Q: What chemical problem does this site on adenylate kinase pose for a binder?

A: The enzyme transfers phosphate between nucleotides, and its cleft mixes arginines and lysines with glycine-rich loops and hydrophobic patches. A binder has to cover the nonpolar parts without leaving buried charges or backbone groups unpaired. All the structures here are computed, and every verdict on binding rests on them rather than on measurement.

Q: The target sequence is: MKRIVFLGPPGCGKGTQSKLLVDNNNFTQLSTGDLLRDETSKTDSKLGEKVRNLMESGELVPDEIVIDIIVKKVKEFKKKSLIFDGFPRNLNQAVVLDESLKSVSIELDNAIFFEINFDILKERIEKRIKESENINQRKDDNIETLINRIEVYKSSTLPIVDYYDKKGILKKVSGIKKIEEVYEEILKIIS

The starting design, an 82-residue minibinder, is: MSELDELVERMEEYFGPYDEQELEFSVRFLKKRIGAEELLEIMREMAEFLKEVVGPEDEEEIYMLLFFFLQGLAEKEARKAQ

Taking that as the parent sequence, what do Glu45→Ala, Phe68→Tyr and Lys76→Arg do to the binder?

A: The mutant is a poorer predicted binder. Ala45, in helix 3, gives up a salt bridge to target Arg138. Binder Glu38 gains one there, but Glu41 loses its own, and Asp19 loses target Lys14. In helix 4, Arg76 adds hydrogen bonds to target Asp141, Asn142 and Thr145, while Tyr68 keeps the old ring's neighbours. Its hydroxyl may be costly to bury, but no mutation can be singled out.

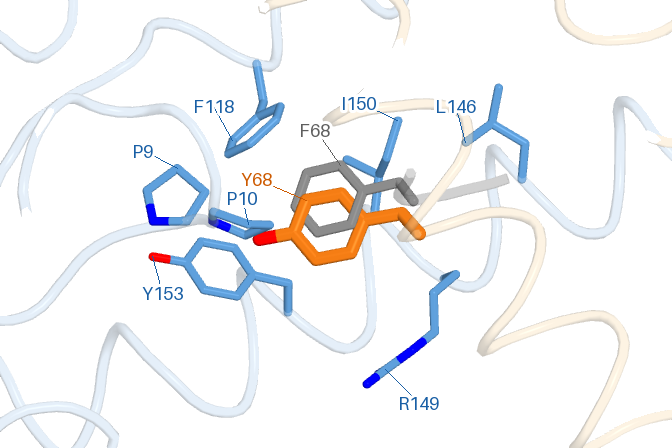
The binder's Phe68→Tyr near target Pro9, Pro10, Phe118 and Tyr153, with the old side chain gray, the new one orange and target residues blue. Only one of the repeated predictions is pictured each time, with dashes for its possible hydrogen bonds; only those that persist from model to model count as bonds in the text.

Q: What about Glu61→Ala with Leu73→Met?

A: Predicted binding is essentially unchanged. Both sit in helix 4, where Glu61 only grazes target Leu121, and Leu73 target Asn142 and Thr145. Ala61 makes no lasting contact and Met73 just brushes Thr145, so little seems to be at stake.

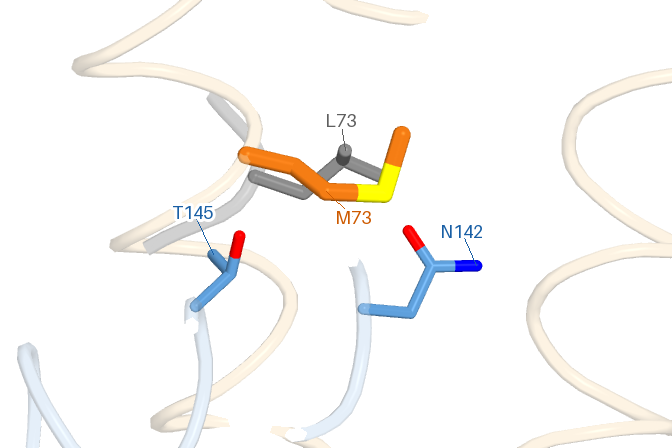
Leu73→Met beside target Asn142 and Thr145.

Q: And Gln21→Phe?

A: This gives a better predicted binder, which becomes the parent sequence. Gln21, in helix 2, lies against target Gly33 and Arg37; the ring keeps both and reaches Leu36. A nonpolar face probably suits the leucine and the arginine's hydrocarbon stem. Nearby, binder Tyr18 gains contacts with target Ser31 and Thr32, and binder Glu24 pairs with target Arg37.

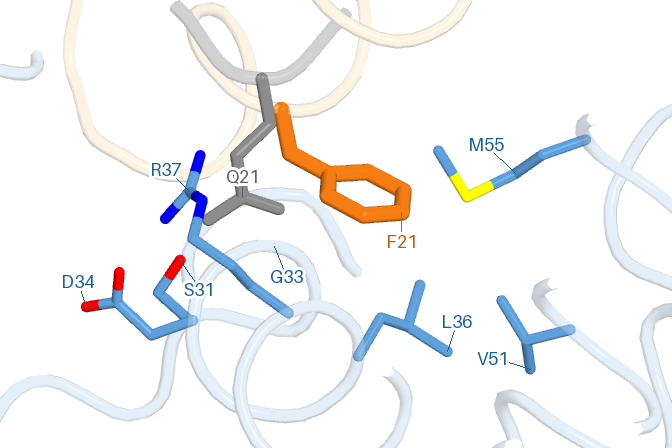
Gln21→Phe with target Gly33, Leu36, Arg37 and Met55.

Q: What happens with Phe21→Gln, Ala47→Met and Phe67→Leu?

A: The result is a poorer predicted binder. Gln21 holds only target Gly33, and the backbone of binder Pro17 and Tyr18 loses hydrogen bonds to the target. Position 47 stays off the interface, and Leu67 rests on target Pro10 as phenylalanine does. Since introducing Phe21 helps on its own, its removal is the likeliest cause.

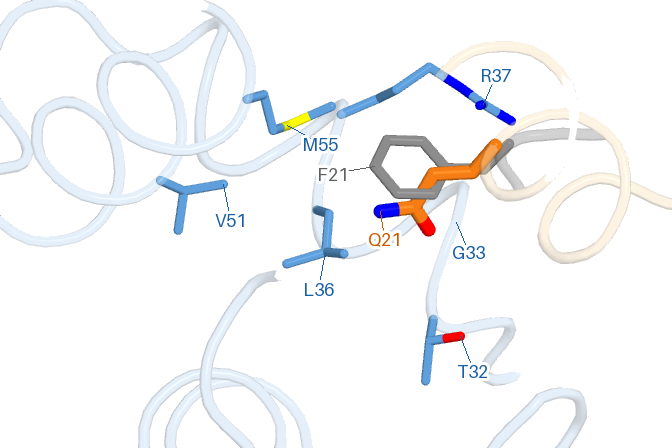
Phe21→Gln with target Gly33, Leu36 and Arg37.

Q: How do Tyr18→Ser and Phe67→Met fare?

A: They make a better predicted binder, and both are carried forward. Tyr18, in helix 2, lies across target Thr32, Asp85, Gly86 and Arg89, hydrogen bonding to the arginine. Ser18 gives that up but hydrogen bonds to the side chains of target Ser31 and Thr32 and the backbone of Thr32, Gly33 and Asp85. A small hydroxyl plausibly fits this polar recess more closely. Met67 keeps the contact with target Pro10, and the credit cannot be divided.

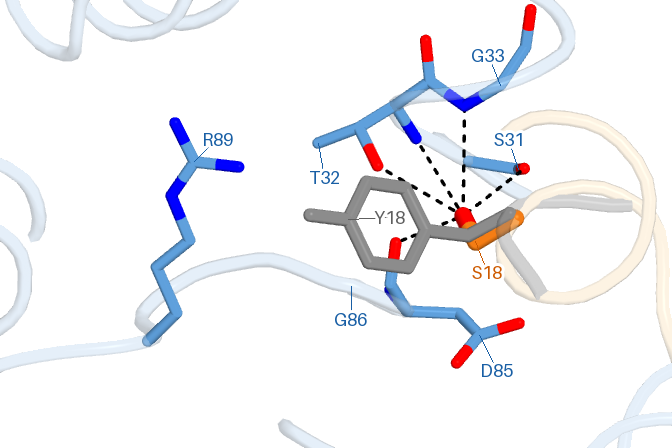
Tyr18→Ser among target Ser31, Thr32, Gly33, Asp85 and Arg89.

Q: What of Leu4→Ile and Glu60→Gly?

A: The mutant is neither a better nor a poorer predicted binder. Position 4, in helix 1, stays clear of the target. Gly60, in helix 4, drops the glutamate's contact with target Gly11, and binder Phe68 slips off target Ile150, at no evident cost.

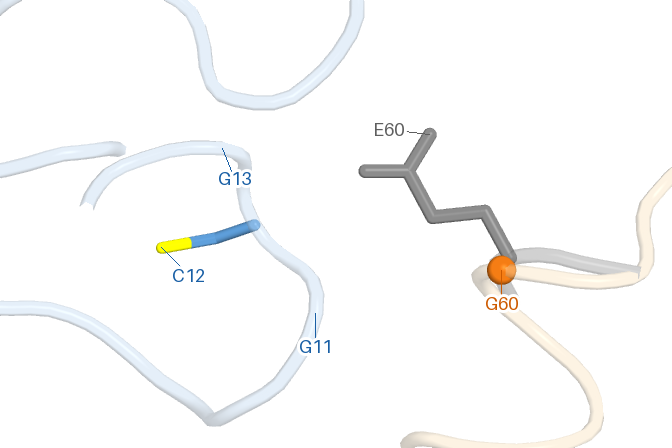
Glu60→Gly near target Gly11, Cys12 and Gly13.

Q: And Asp19→Ala with Arg28→Lys?

A: The prediction hardly moves. In helix 2, Ala19 still touches target Pro10 but cannot form the salt bridge to Lys14, which suggests that pair is dispensable. Position 28 trades a glancing contact with target Met55 for one with Glu56.

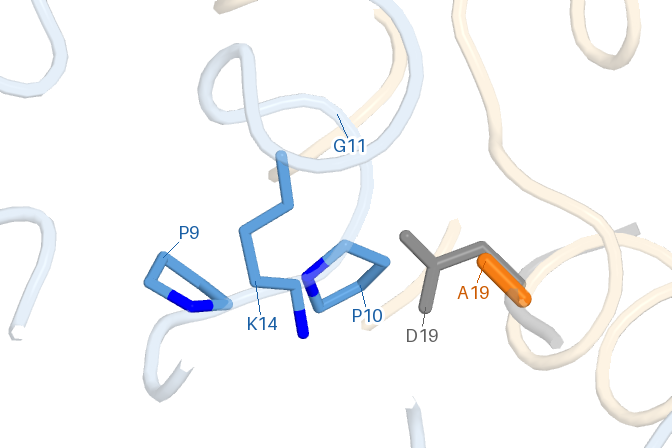
Asp19→Ala with target Pro10 and Lys14.

Q: What do Glu24→Asp and Phe29→Tyr do?

A: They leave a comparable predicted binder. The shorter Asp24 only skims target Arg37, losing the salt bridge. Further along helix 2, either ring at position 29 rests on target Gly58, and the hydroxyl finds no partner on the target.

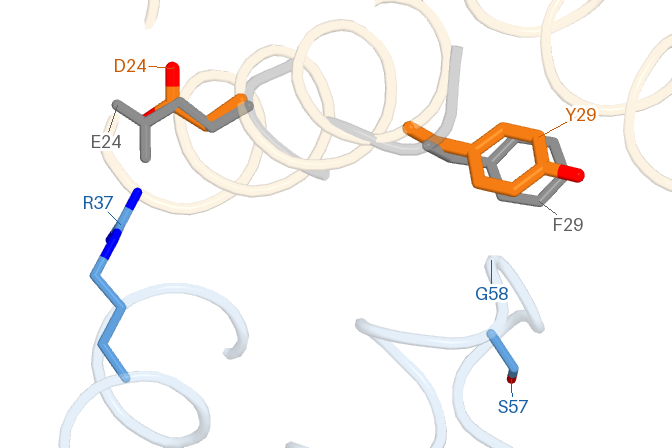
Glu24→Asp and Phe29→Tyr with target Arg37, Ser57 and Gly58.

Q: What about Glu24→Ser alone?

A: Predicted binding stays level. Serine loses touch with target Arg37 altogether, so the salt bridge appears to add little, perhaps because water solvates those charges about as well as they satisfy each other.

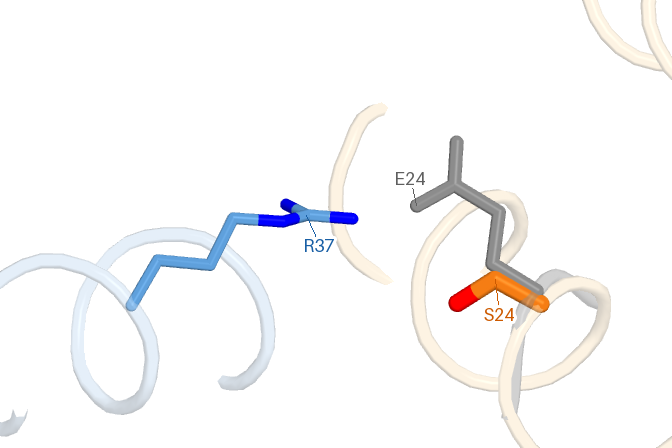
Glu24→Ser beside target Arg37.

Q: How about Glu45→Asp, Glu61→Ala and Phe69→Trp?

A: This is an equivalent predicted binder. Asp45 loses salt bridges to target Arg138 and Lys139, and Ala61 gives up only fringe contacts. Trp69, in helix 4, covers target Asn142, Thr145 and Leu146 as phenylalanine does, and adds a hydrogen bond to Asn142. The changes may each be small, or they may cancel.

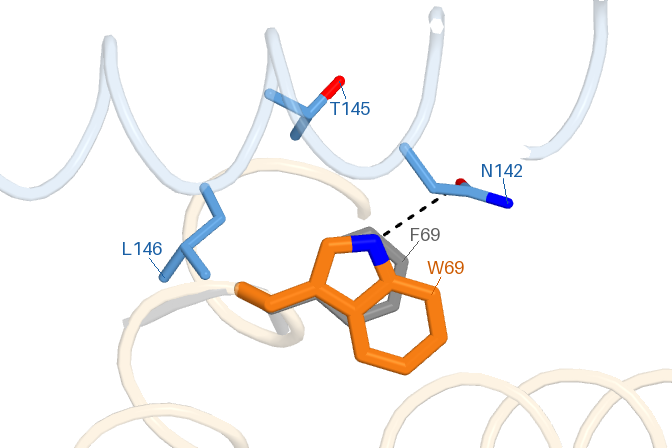
Phe69→Trp against target Asn142, Thr145 and Leu146.

Q: And Glu38→Tyr, Glu45→Pro and Leu73→Phe?

A: No real change is predicted. Helix 3 loses the salt bridges from Glu38 to target Arg138 and from Glu45 to Arg138 and Lys139, while Phe73 remains peripheral. Binder Phe49 gains target Lys139 and binder Lys76 gains target Thr145, which may compensate, even with a proline in the helix.

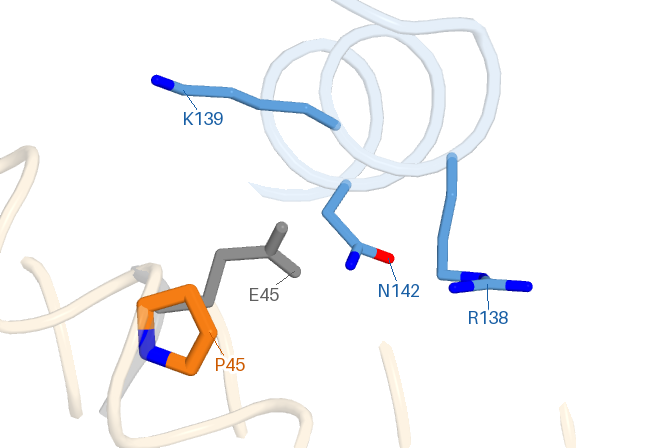
Glu45→Pro near target Arg138, Lys139 and Asn142.

Q: What comes of Ser18→Glu, Phe21→Gln and Glu60→Gly?

A: Together they make a poorer predicted binder. Glu18 gains a salt bridge to target Arg89 but loses the hydrogen bonds to Ser31 and Asp85, and brings a negative charge beside that aspartate. Gln21 lets go of target Leu36, Arg37 and Met55, and Gly60 scarcely reaches target Gly11. Binder Pro17 and Glu24 also lose contacts. Removing Phe21 could explain the drop by itself, so the cost of Glu18 is uncertain.

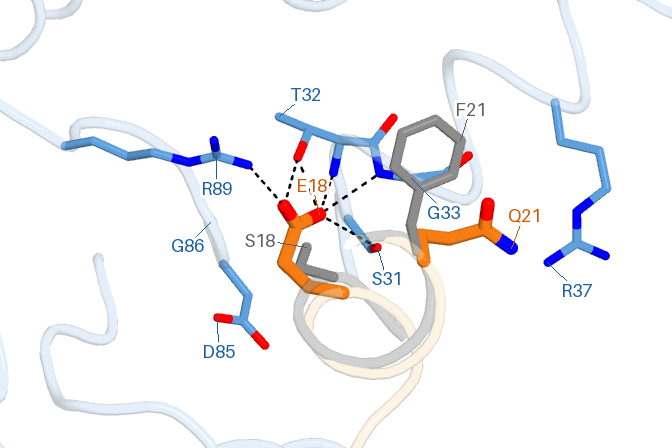
Ser18→Glu and Phe21→Gln with target Ser31, Gly33, Arg37, Asp85 and Arg89.

Q: What does Glu60→Gly do by itself?

A: It makes no appreciable difference to predicted binding. The contact with target Gly11 disappears, so the glutamate seems to touch that loop without contributing much.

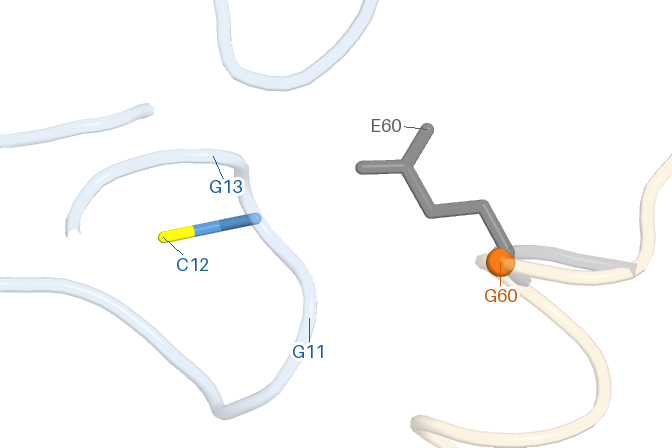
Glu60→Gly beside target Gly11, Cys12 and Gly13.

Q: And Pro17→Trp?

A: A poorer predicted binder results. Pro17, early in helix 2, fits against target Ser31 and Asp34, whereas tryptophan makes only loose contacts in that area. Binder Ser18 also loses hydrogen bonds to target Ser31 and Thr32. The bulky ring, or the loss of proline's rigidity, probably unseats its neighbour.

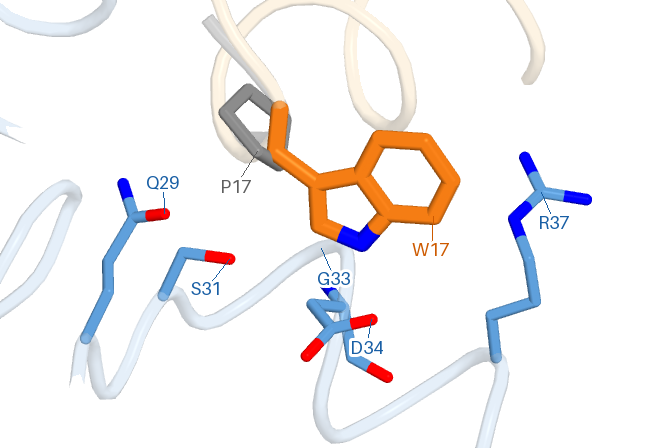
Pro17→Trp near target Gln29, Ser31, Gly33 and Asp34.

Q: What about Gly16→Ser, Phe25→Met and Glu60→Gly?

A: This mutant is a better predicted binder, and all three mutations enter the parent sequence. In the loop before helix 2, Gly16 only brushes target Gly15, while Ser16 hydrogen bonds to target Lys14 and Asp85. A hydroxyl can accept from one and donate to the other. Met25 keeps target Met55 but leaves Glu59, and Gly60 again leaves Gly11. Since Gly60 alone is neutral, the gain probably comes from Ser16, Met25 or both.

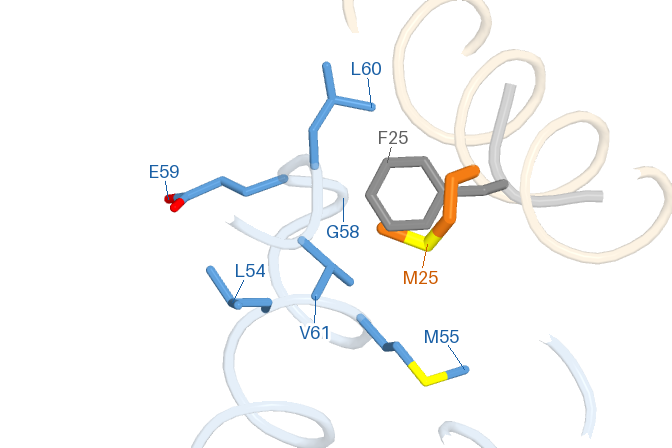
Phe25→Met with target Leu54, Met55, Glu59 and Val61.

Q: How do Glu22→Ala, Phe29→Tyr and Glu61→Pro turn out?

A: The mutant and the parent sequence are similar predicted binders. Ala22, in helix 2, loses a salt bridge to target Arg89, Tyr29 settles more fully onto target Gly58, and Pro61 drops a faint contact with target Ile176. Once more, a charge pair goes without an evident penalty.

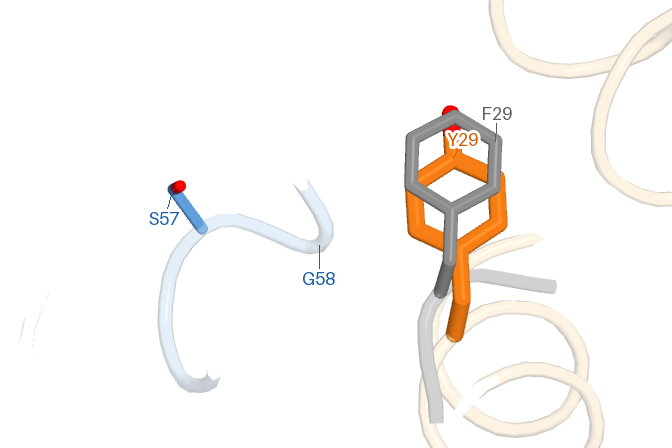
Phe29→Tyr beside target Ser57 and Gly58.

Q: Which design is best overall?

A: The one carrying Gly16→Ser, Tyr18→Ser, Gln21→Phe, Phe25→Met, Glu60→Gly and Phe67→Met. It is a far better predicted binder than the starting design, and its modelled interface is confident.

Its sequence is: MSELDELVERMEEYFSPSDEFELEMSVRFLKKRIGAEELLEIMREMAEFLKEVVGPEDEGEIYMLLMFFLQGLAEKEARKAQ

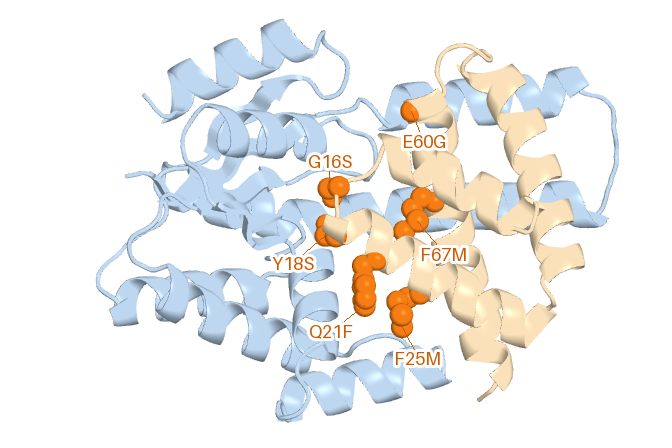
The whole final complex, with the target pale blue, the binder pale orange and side chains that differ from the start as orange spheres.

Q: So what does this target want from a binder?

A: The predictions favor a close fit around the start of binder helix 2. The clearest preference is for phenylalanine over glutamine at position 21, against target Gly33, Leu36, Arg37 and Met55. Compact Pro17 suits target Ser31 and Asp34. Small hydroxyls at binder positions 16 and 18, facing target Lys14, Ser31 and Asp85, also appear favorable, though each arrives with a methionine, at 25 and 67 respectively, that may share the credit.

Hydrophobic side chains supply much of the remaining modelled interface, although most are not tested singly. Binder Met46, Phe49 and Val53 cover the area around target Ile125, Arg128 and Ile143. Binder Met64, Met67 and Phe68 gather on target Pro10 and its surroundings, and binder Leu65 and Phe69 meet target Leu146.

The predictions argue against tryptophan at binder position 17 and glutamine at 21 and, less surely, glutamate at 18 and tyrosine at 68. Despite the site's many positive charges, salt bridges from binder positions 19, 22, 24, 38 and 45 can be lost with little predicted effect, so charge pairing is no reason to sacrifice nonpolar packing or close hydrogen bonds.